Interviewer: What are the starting design and its target, and how do they sit together?

The target is a Nif11 family protein from a Desulfobacteraceae bacterium, possibly just one domain of it: MQQKINRKKSMVDFIVAAVEDRSLGVEFARNLKSQTKAKEILAYLHGLGYVGITIENCEQILGIVNKYGKAGEDPLQ

The starting design is a 70-residue minibinder: SNFKERIKYVISKAKDLVKELKKAEGEEKEEIRLYLLIILDMVEIFADDFDDELLEEIEELKEEVEEEEQ

Computed backbone of the complex, before any changes:
Amino acid sequence: MQQKINRKKSMVDFIVAAVEDRSLGVEFARNLKSQTKAKEILAYLHGLGYVGITIENCEQILGIVNKYGKAGEDPLQ
Amino acid sequence: SNFKERIKYVISKAKDLVKELKKAEGEEKEEIRLYLLIILDMVEIFADDFDDELLEEIEELKEEVEEEEQ
């Protein structure tokens, strides 16, 4: 079958999916707890199929993550 | 197709998740809390066009989530 992805999925598409599927949203939040680089967030979201998401989007997500006291004290390279 | 309609839909689903947050306990409650706060912040950042009512509604939901006792 087909599916059928007619256009590149972007940030709003992911937000919609995350509120529709609680396990997706919770897993996303869990993965963010250990993320310290936007590139890591980008790879995660692209791996889920959201290839329209940009590195700039992920830089903003990283800012949100740091707001909630994530382990940003791990060595940054 | 309508970006504003998608944001309203997200807010509606977030309200349902706040009800789940209130019923949850322990580690599950904290997981739902964090997930909701992240999603609501993302909506505010990545939404292209808002009116004041939608912005106020999102901020009220975030306060409700932050203030929910375990």
């Amino acid at each position: 079958m087909q599916q059928k992805i007619n256009r590149k999925k972007s940030m709003v598409d992911f937000i919609v999916a995350a509120v529709e599927d609680r396990s997706l949203g919770v897993e996303f939040a869990r993965n963010l707890k250990s993320q310290t680089k936007a590139k890591e967030i980008l790879a995660y979201l692209h791996g889920l199929g959201y290839v329209g998401i940009t590195i700039e989007n992920c830089e903003q997500i990283l800012g949100i993550v740091n707001k909630y006291g994530k382990a940003g004290e791990d060595p940054l390279q | 197709s309508n970006f504003k309609e998608r944001i309203k839909y997200v807010i509606s689903k977030a309200k349902d998740l706040v009800k789940e947050l209130k019923k949850a306990e322990g580690e599950e409650k904290e997981e739902i809390r964090l997930y909701l706060l992240i999603i609501l912040d993302m909506v505010e950042i990545f939404a292209d066009d808002f009116d004041d009512e939608l912005l106020e509604e999102i901020e009220e939901l975030k306060e409700e989530v932050e203030e929910e006792e375990q």

Designer: All structures and binding effects here are computed predictions, with no measurements behind them. The binder's second helix lays Ile38, Met42 and Phe46 against a hydrophobic surface that includes target Ile15, Phe28, Ile61 and Ile64. Its first helix covers target Val12, Val16 and Val19. Salt bridges border this patch.

Interviewer: What happens with Glu28→Lys, Ile38→Phe and Met42→Phe, in the binder's second helix?

Designer: A large predicted loss. Lys28 gives up the salt bridge to target Arg22. Phe38 trades all the isoleucine's partners for target Val65, while Phe42 loses target Phe14 and Phe28. The rings may fit poorly, but the blame cannot be divided.

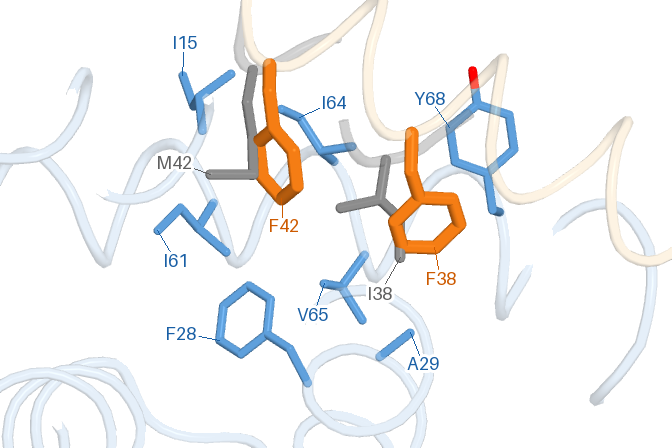
Met42→Phe and Ile38→Phe near target Ile15, Phe28, Ile64 and Val65, with old side chains gray, new ones orange and target residues blue. In every panel, a dashed line is a polar contact in that particular model; some don't hold up in repeat predictions, and the text doesn't count them.

Interviewer: And Phe3→Ile and Arg6→His in the first helix, with Leu37→Val in the second?

Designer: The modelled interaction gets weaker. Ile3 only grazes target Val12, and His6 exchanges a salt bridge to target Asp13 for contact with Val12 and Val16. Val37 still meets target Tyr68. No single cause stands out.

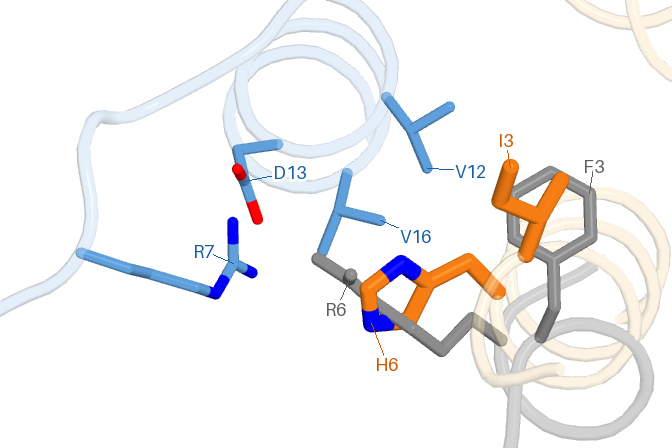
Arg6→His and Phe3→Ile beside target Arg7, Val12, Asp13 and Val16.

Interviewer: What does Ile38→Phe do alone?

Designer: It is predicted to be damaging. The ring reaches target Phe28 but loses Tyr68, and binder Leu17 and Glu20 both let go of target Arg22. That suggests the extra bulk shifts the binder.

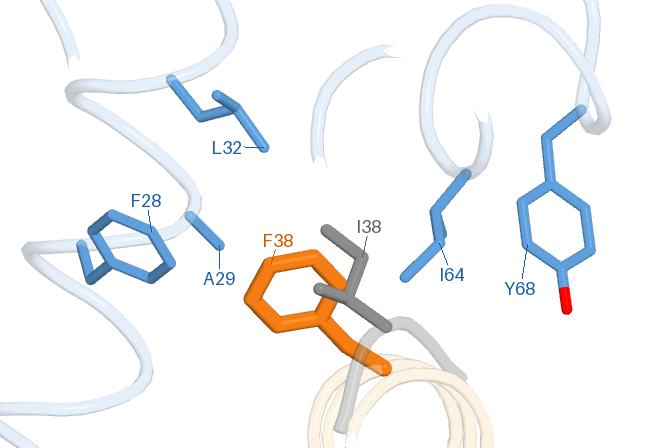
Ile38→Phe among target Phe28, Ala29, Leu32, Ile64 and Tyr68.

Interviewer: How about Arg6→Ile?

Designer: That is predicted to be neutral. The salt bridge to target Asp13 goes, but so does a close approach to the positive target Arg7, and Ile6 rests on target Val12. These effects may cancel.

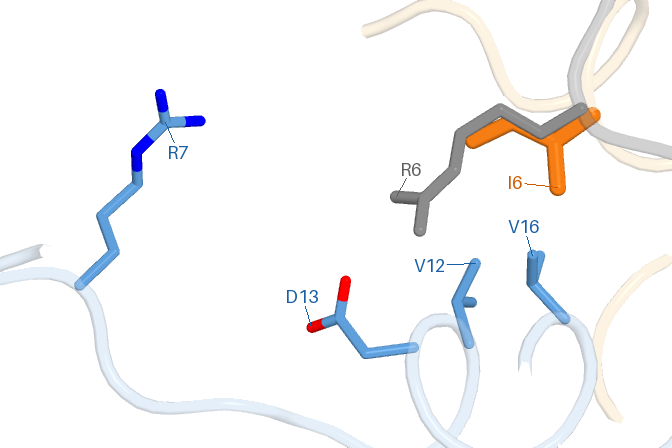
Arg6→Ile near target Arg7, Val12, Asp13 and Val16.

Interviewer: And Glu31→Val, in the second helix?

Designer: A predicted loss. Valine keeps the contact with target Val26 but cannot form glutamate's salt bridge to target Arg30. Binder Ile32 and Tyr35 also lose target Arg22, so the acid probably helps hold this edge down.

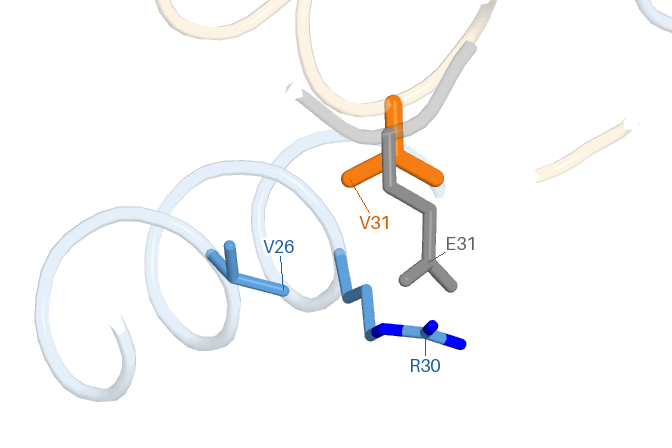
Glu31→Val beside target Val26 and Arg30.

Interviewer: What comes of Lys13→Ile, Glu20→Lys and Met42→Asn?

Designer: They are predicted to be severely deleterious, and no reliable binding arrangement emerges. Previously, Lys13 lay on target Val19, Glu20 paired with target Arg22, and Met42 sat in the hydrophobic centre. Reversing that charge or burying a polar amide could each be costly.

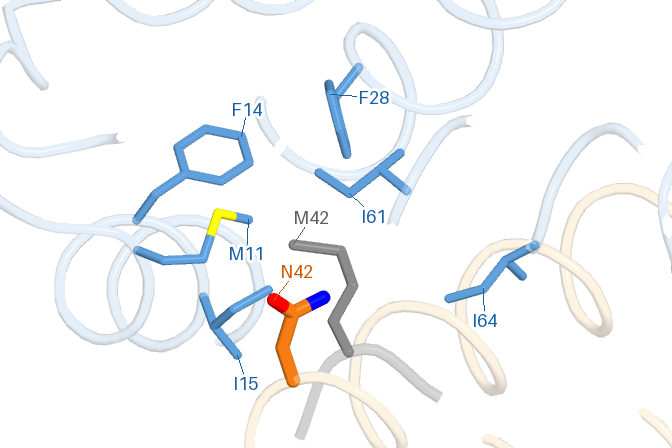
Met42→Asn with target Phe14, Ile15, Phe28, Ile61 and Ile64.

Interviewer: Take Arg6→Thr, Leu34→Arg and Ile45→Thr.

Designer: This variant is predicted to be tolerated. Thr6 loses the bridge to target Asp13, and Thr45 keeps target Gln60 but not Ile64. Arg34 replaces leucine's packing with hydrogen bonds to the backbone of target Ala29 and Gly69, which may compensate. The starting design remains the incumbent.

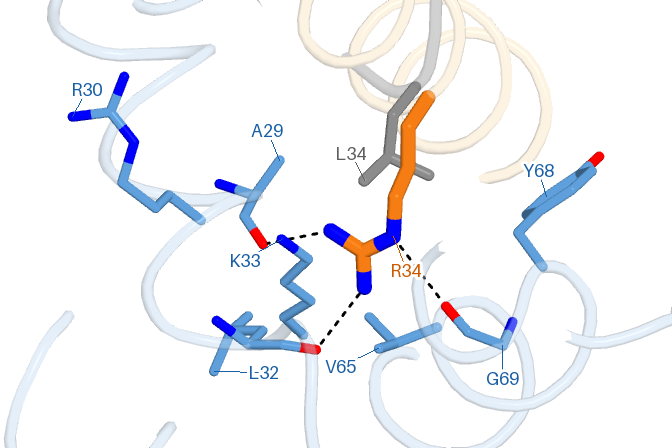
Leu34→Arg near target Ala29, Lys33, Tyr68 and Gly69.

Interviewer: What about Val10→Ile and Leu17→Tyr in the first helix, with Leu34→Phe?

Designer: A predicted gain, and all three are carried forward. Tyr17 keeps leucine's contacts with target Val19 and Arg22 and adds a hydrogen bond to the Val19 backbone. Ile10 meets the same target residues as valine did, and Phe34 lies on target Ala29 and Lys33. The new bond is a plausible contributor, but none of the replacements is isolated.

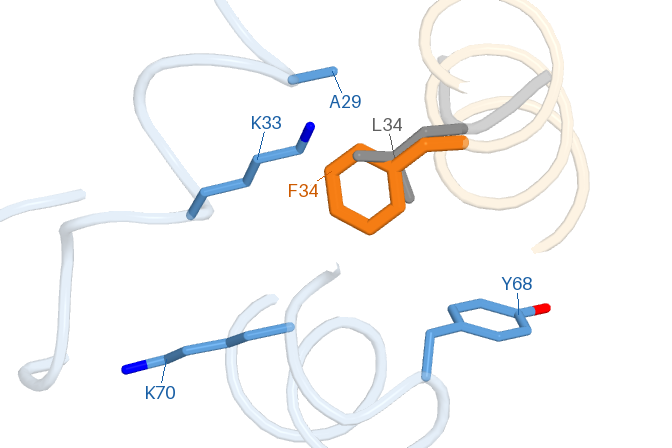
Leu34→Phe beside target Ala29, Lys33, Tyr68 and Lys70.

Interviewer: On that incumbent, what does Lys62→Trp do in the third helix?

Designer: The modelled interaction weakens. Tryptophan removes a like-charge approach to target Lys67 and hydrogen-bonds to target Tyr68, both seemingly helpful. Binder Phe46 does lose target Ile15, but the contacts offer no clear explanation.

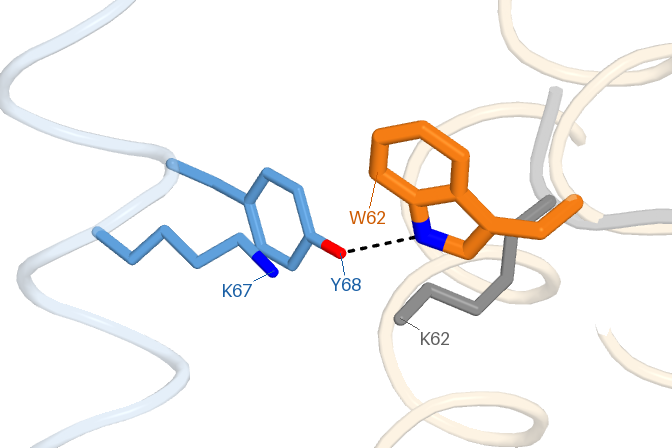
Lys62→Trp near target Lys67 and Tyr68.

Interviewer: And Ala47→Phe, in the loop after the second helix?

Designer: It is predicted to be advantageous and joins the incumbent. Alanine hardly reached target Val12, whereas the ring settles against both Val12 and Ile15. Covering that hydrophobic surface apparently outweighs the contacts that binder Tyr9 and Ile10 give up.

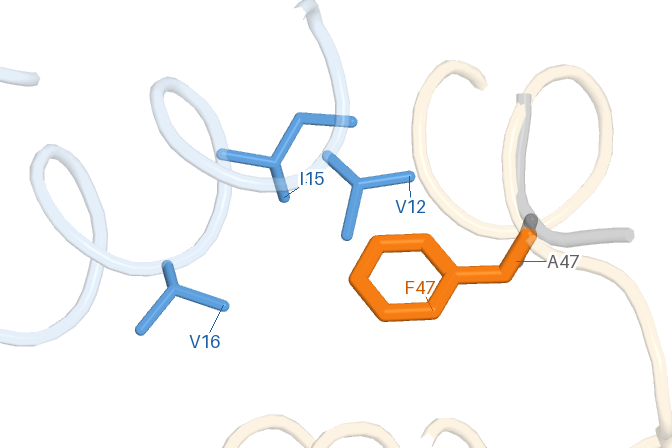
Ala47→Phe beside target Val12, Ile15 and Val16.

Interviewer: How does the neighbouring Phe46→Asn fare?

Designer: It is predicted to be deleterious. Phenylalanine spans target Met11, Ile15, Asn57, Gln60 and Ile61, while asparagine retains only Met11 and Ile15. It seems too small and polar to cover the site.

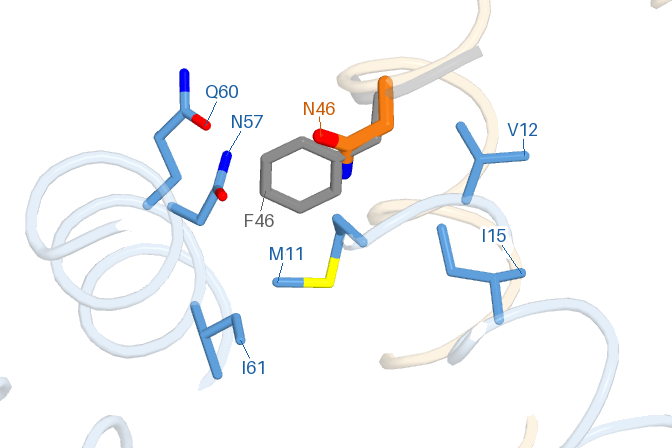
Phe46→Asn among target Met11, Ile15, Asn57, Gln60 and Ile61.

Interviewer: What of Glu31→Asp and Ile32→Leu, with Val65→Ala in the binder's third helix?

Designer: No predicted change to speak of, so the incumbent stays. Asp31 loses target Val26 but forms salt bridges with target Arg30 and Lys33, consistent with the charge being what matters. Leu32 only brushes target Arg22, and binder position 65 has no lasting contact either way.

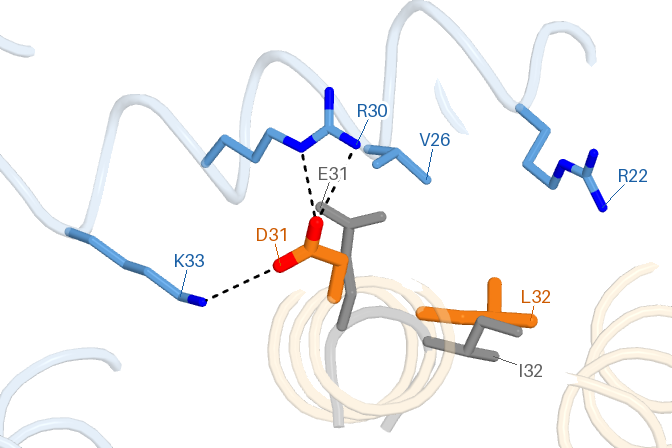
Glu31→Asp and Ile32→Leu near target Arg22, Val26, Arg30 and Lys33.

Interviewer: And Glu28→Leu?

Designer: That is predicted to be neutral. In the incumbent, Glu28 scarcely reaches target Arg22, and leucine finds no stable partner, so there is probably little to lose.

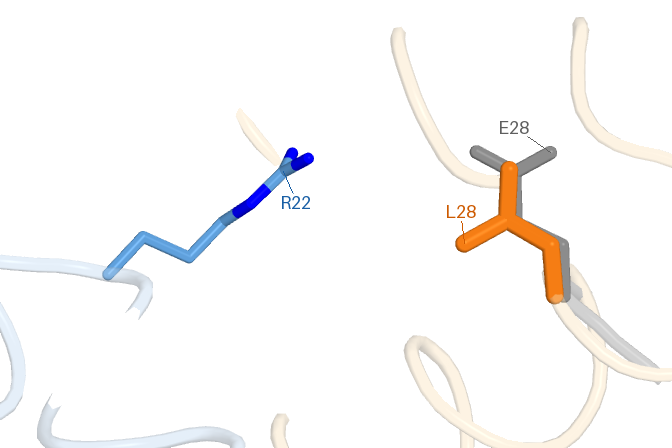
Glu28→Leu near target Arg22.

Interviewer: What do Tyr17→Glu, Ile39→Met and Phe47→Tyr do together?

Designer: The modelled interaction gets weaker. Glu17 gains a salt bridge to target Arg22 but forfeits the backbone bond to target Val19. Met39 packs against target Ala18, Val19 and Phe28, yet Tyr47 loses target Ile15, and binder Ile38 loses target Ile64 and Val65. The additions apparently fail to offset the losses.

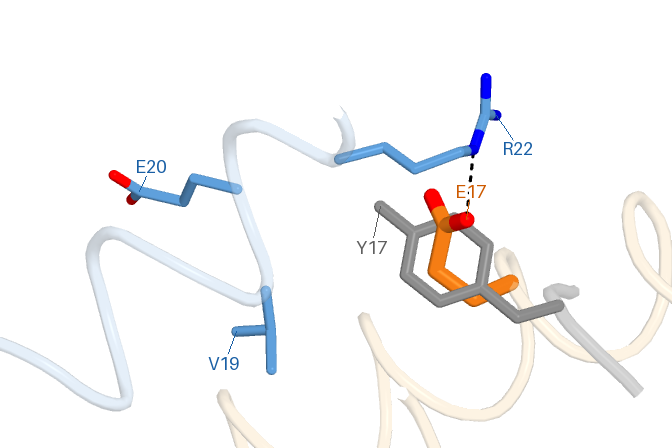
Tyr17→Glu beside target Val19, Glu20 and Arg22.

Interviewer: And Tyr17→Trp, Leu37→Tyr and Phe47→Glu?

Designer: They are predicted to be very damaging. Trp17 preserves tyrosine's contacts and Tyr37 stays on target Tyr68, but Glu47 abandons target Val12 and Ile15. A charge beside that hydrophobic patch is a likely culprit, though the larger rings may contribute, and binder Ile38 again loses target Ile64 and Val65.

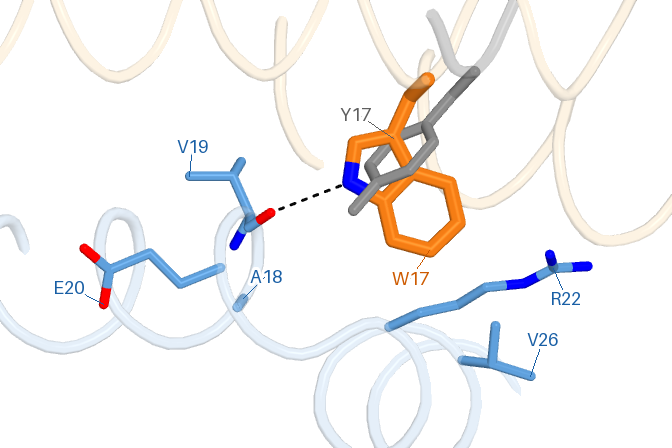
Tyr17→Trp near target Ala18, Val19, Glu20 and Arg22.

Interviewer: What about Asp41→Glu, in the second helix?

Designer: It is predicted to be tolerated. The longer acid still touches target Ile64, pairs with Lys67 and hydrogen-bonds to Tyr68, so either length appears to fit.

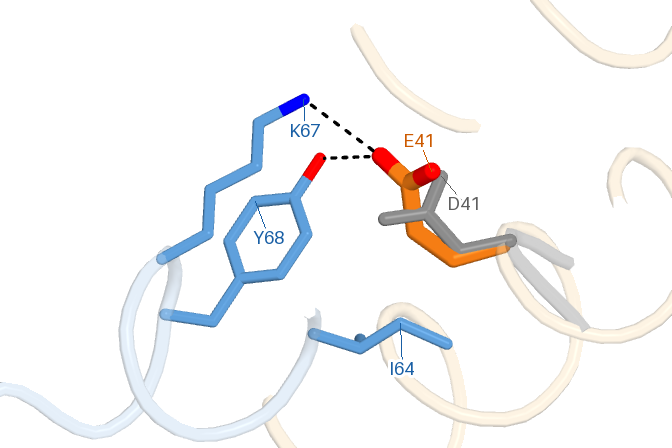
Asp41→Glu beside target Ile64, Lys67 and Tyr68.

Interviewer: And Ile45→Thr by itself?

Designer: The modelled interaction is about as strong as before. Threonine keeps target Gln60 and drops Ile64, suggesting that this contact is dispensable.

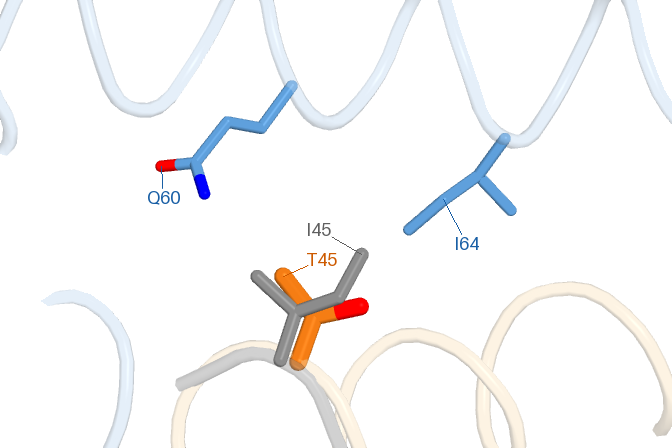
Ile45→Thr near target Gln60 and Ile64.

Interviewer: What does Phe3→Ile do alone?

Designer: It is predicted to be neutral. Isoleucine loses the ring's contact with target Val12, which binder Phe47 may already cover well enough.

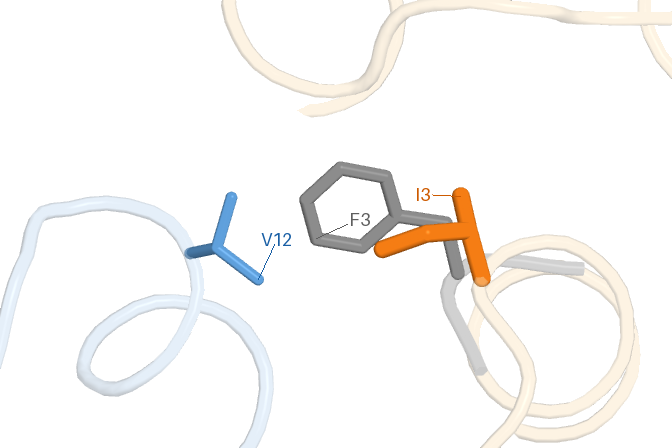
Phe3→Ile near target Val12.

Interviewer: How about Tyr17→Asp, Glu31→Asp and Phe46→Asn?

Designer: A predicted loss. Asp17 swaps the backbone bond to target Val19 for a salt bridge to Arg22, Asp31 pairs with target Arg30 and Lys33, and Asn46 touches only target Met11. Phe46→Asn is unfavorable alone, so it could account for the result.

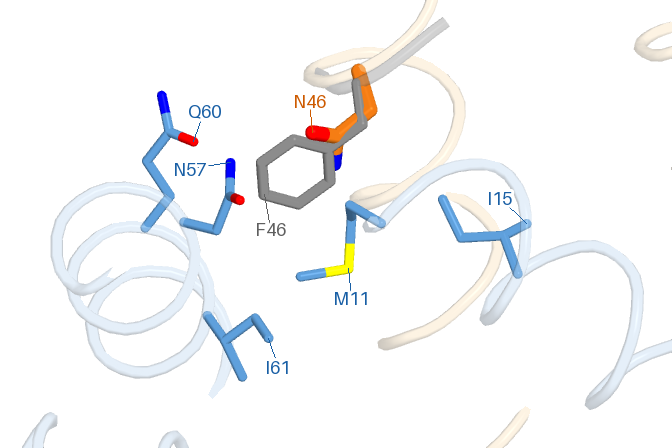
Phe46→Asn with target Met11, Ile15, Asn57, Gln60 and Ile61.

Interviewer: Which design comes out best overall?

Designer: The incumbent carrying Val10→Ile, Leu17→Tyr, Leu34→Phe and Ala47→Phe, which has a confidently modelled interface and a predicted gain over the start: SNFKERIKYIISKAKDYVKELKKAEGEEKEEIRFYLLIILDMVEIFFDDFDDELLEEIEELKEEVEEEEQ

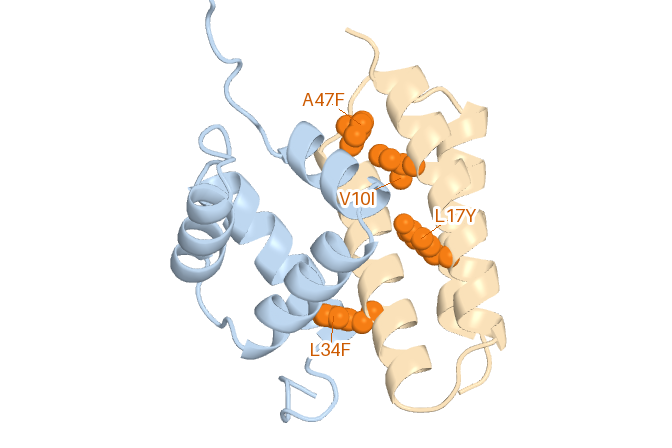
The final complex, with the target pale blue, the binder pale orange and side chains that differ from the start as orange spheres.

Interviewer: So what does this target want from a binder?

Designer: The predictions favor a well-fitted hydrophobic centre: binder Ile38 against target Leu32, Ile64 and Val65, Met42 against target Ile15, Phe28 and Ile61, and Phe46 and Phe47 extending the cover to target Met11 and Val12. Single replacements support the choices at 38, 46 and 47, while the case for Met42 rests on combined changes.

Around that centre, they favor an acid at binder position 31 facing target Arg30, and accept either acid at 41 facing target Lys67. Binder Ile10, Tyr17 and Phe34 are favored as a set, with the tyrosine bonding to the target backbone. Binder positions 3, 6, 28 and 45 look more forgiving.

The predictions argue against phenylalanine at binder position 38, valine at 31, asparagine at 46 and tryptophan at 62, and less directly against polar side chains at 42 or 47. An extra salt bridge or hydrogen bond brings no predicted gain in the variants where the central packing also loosens.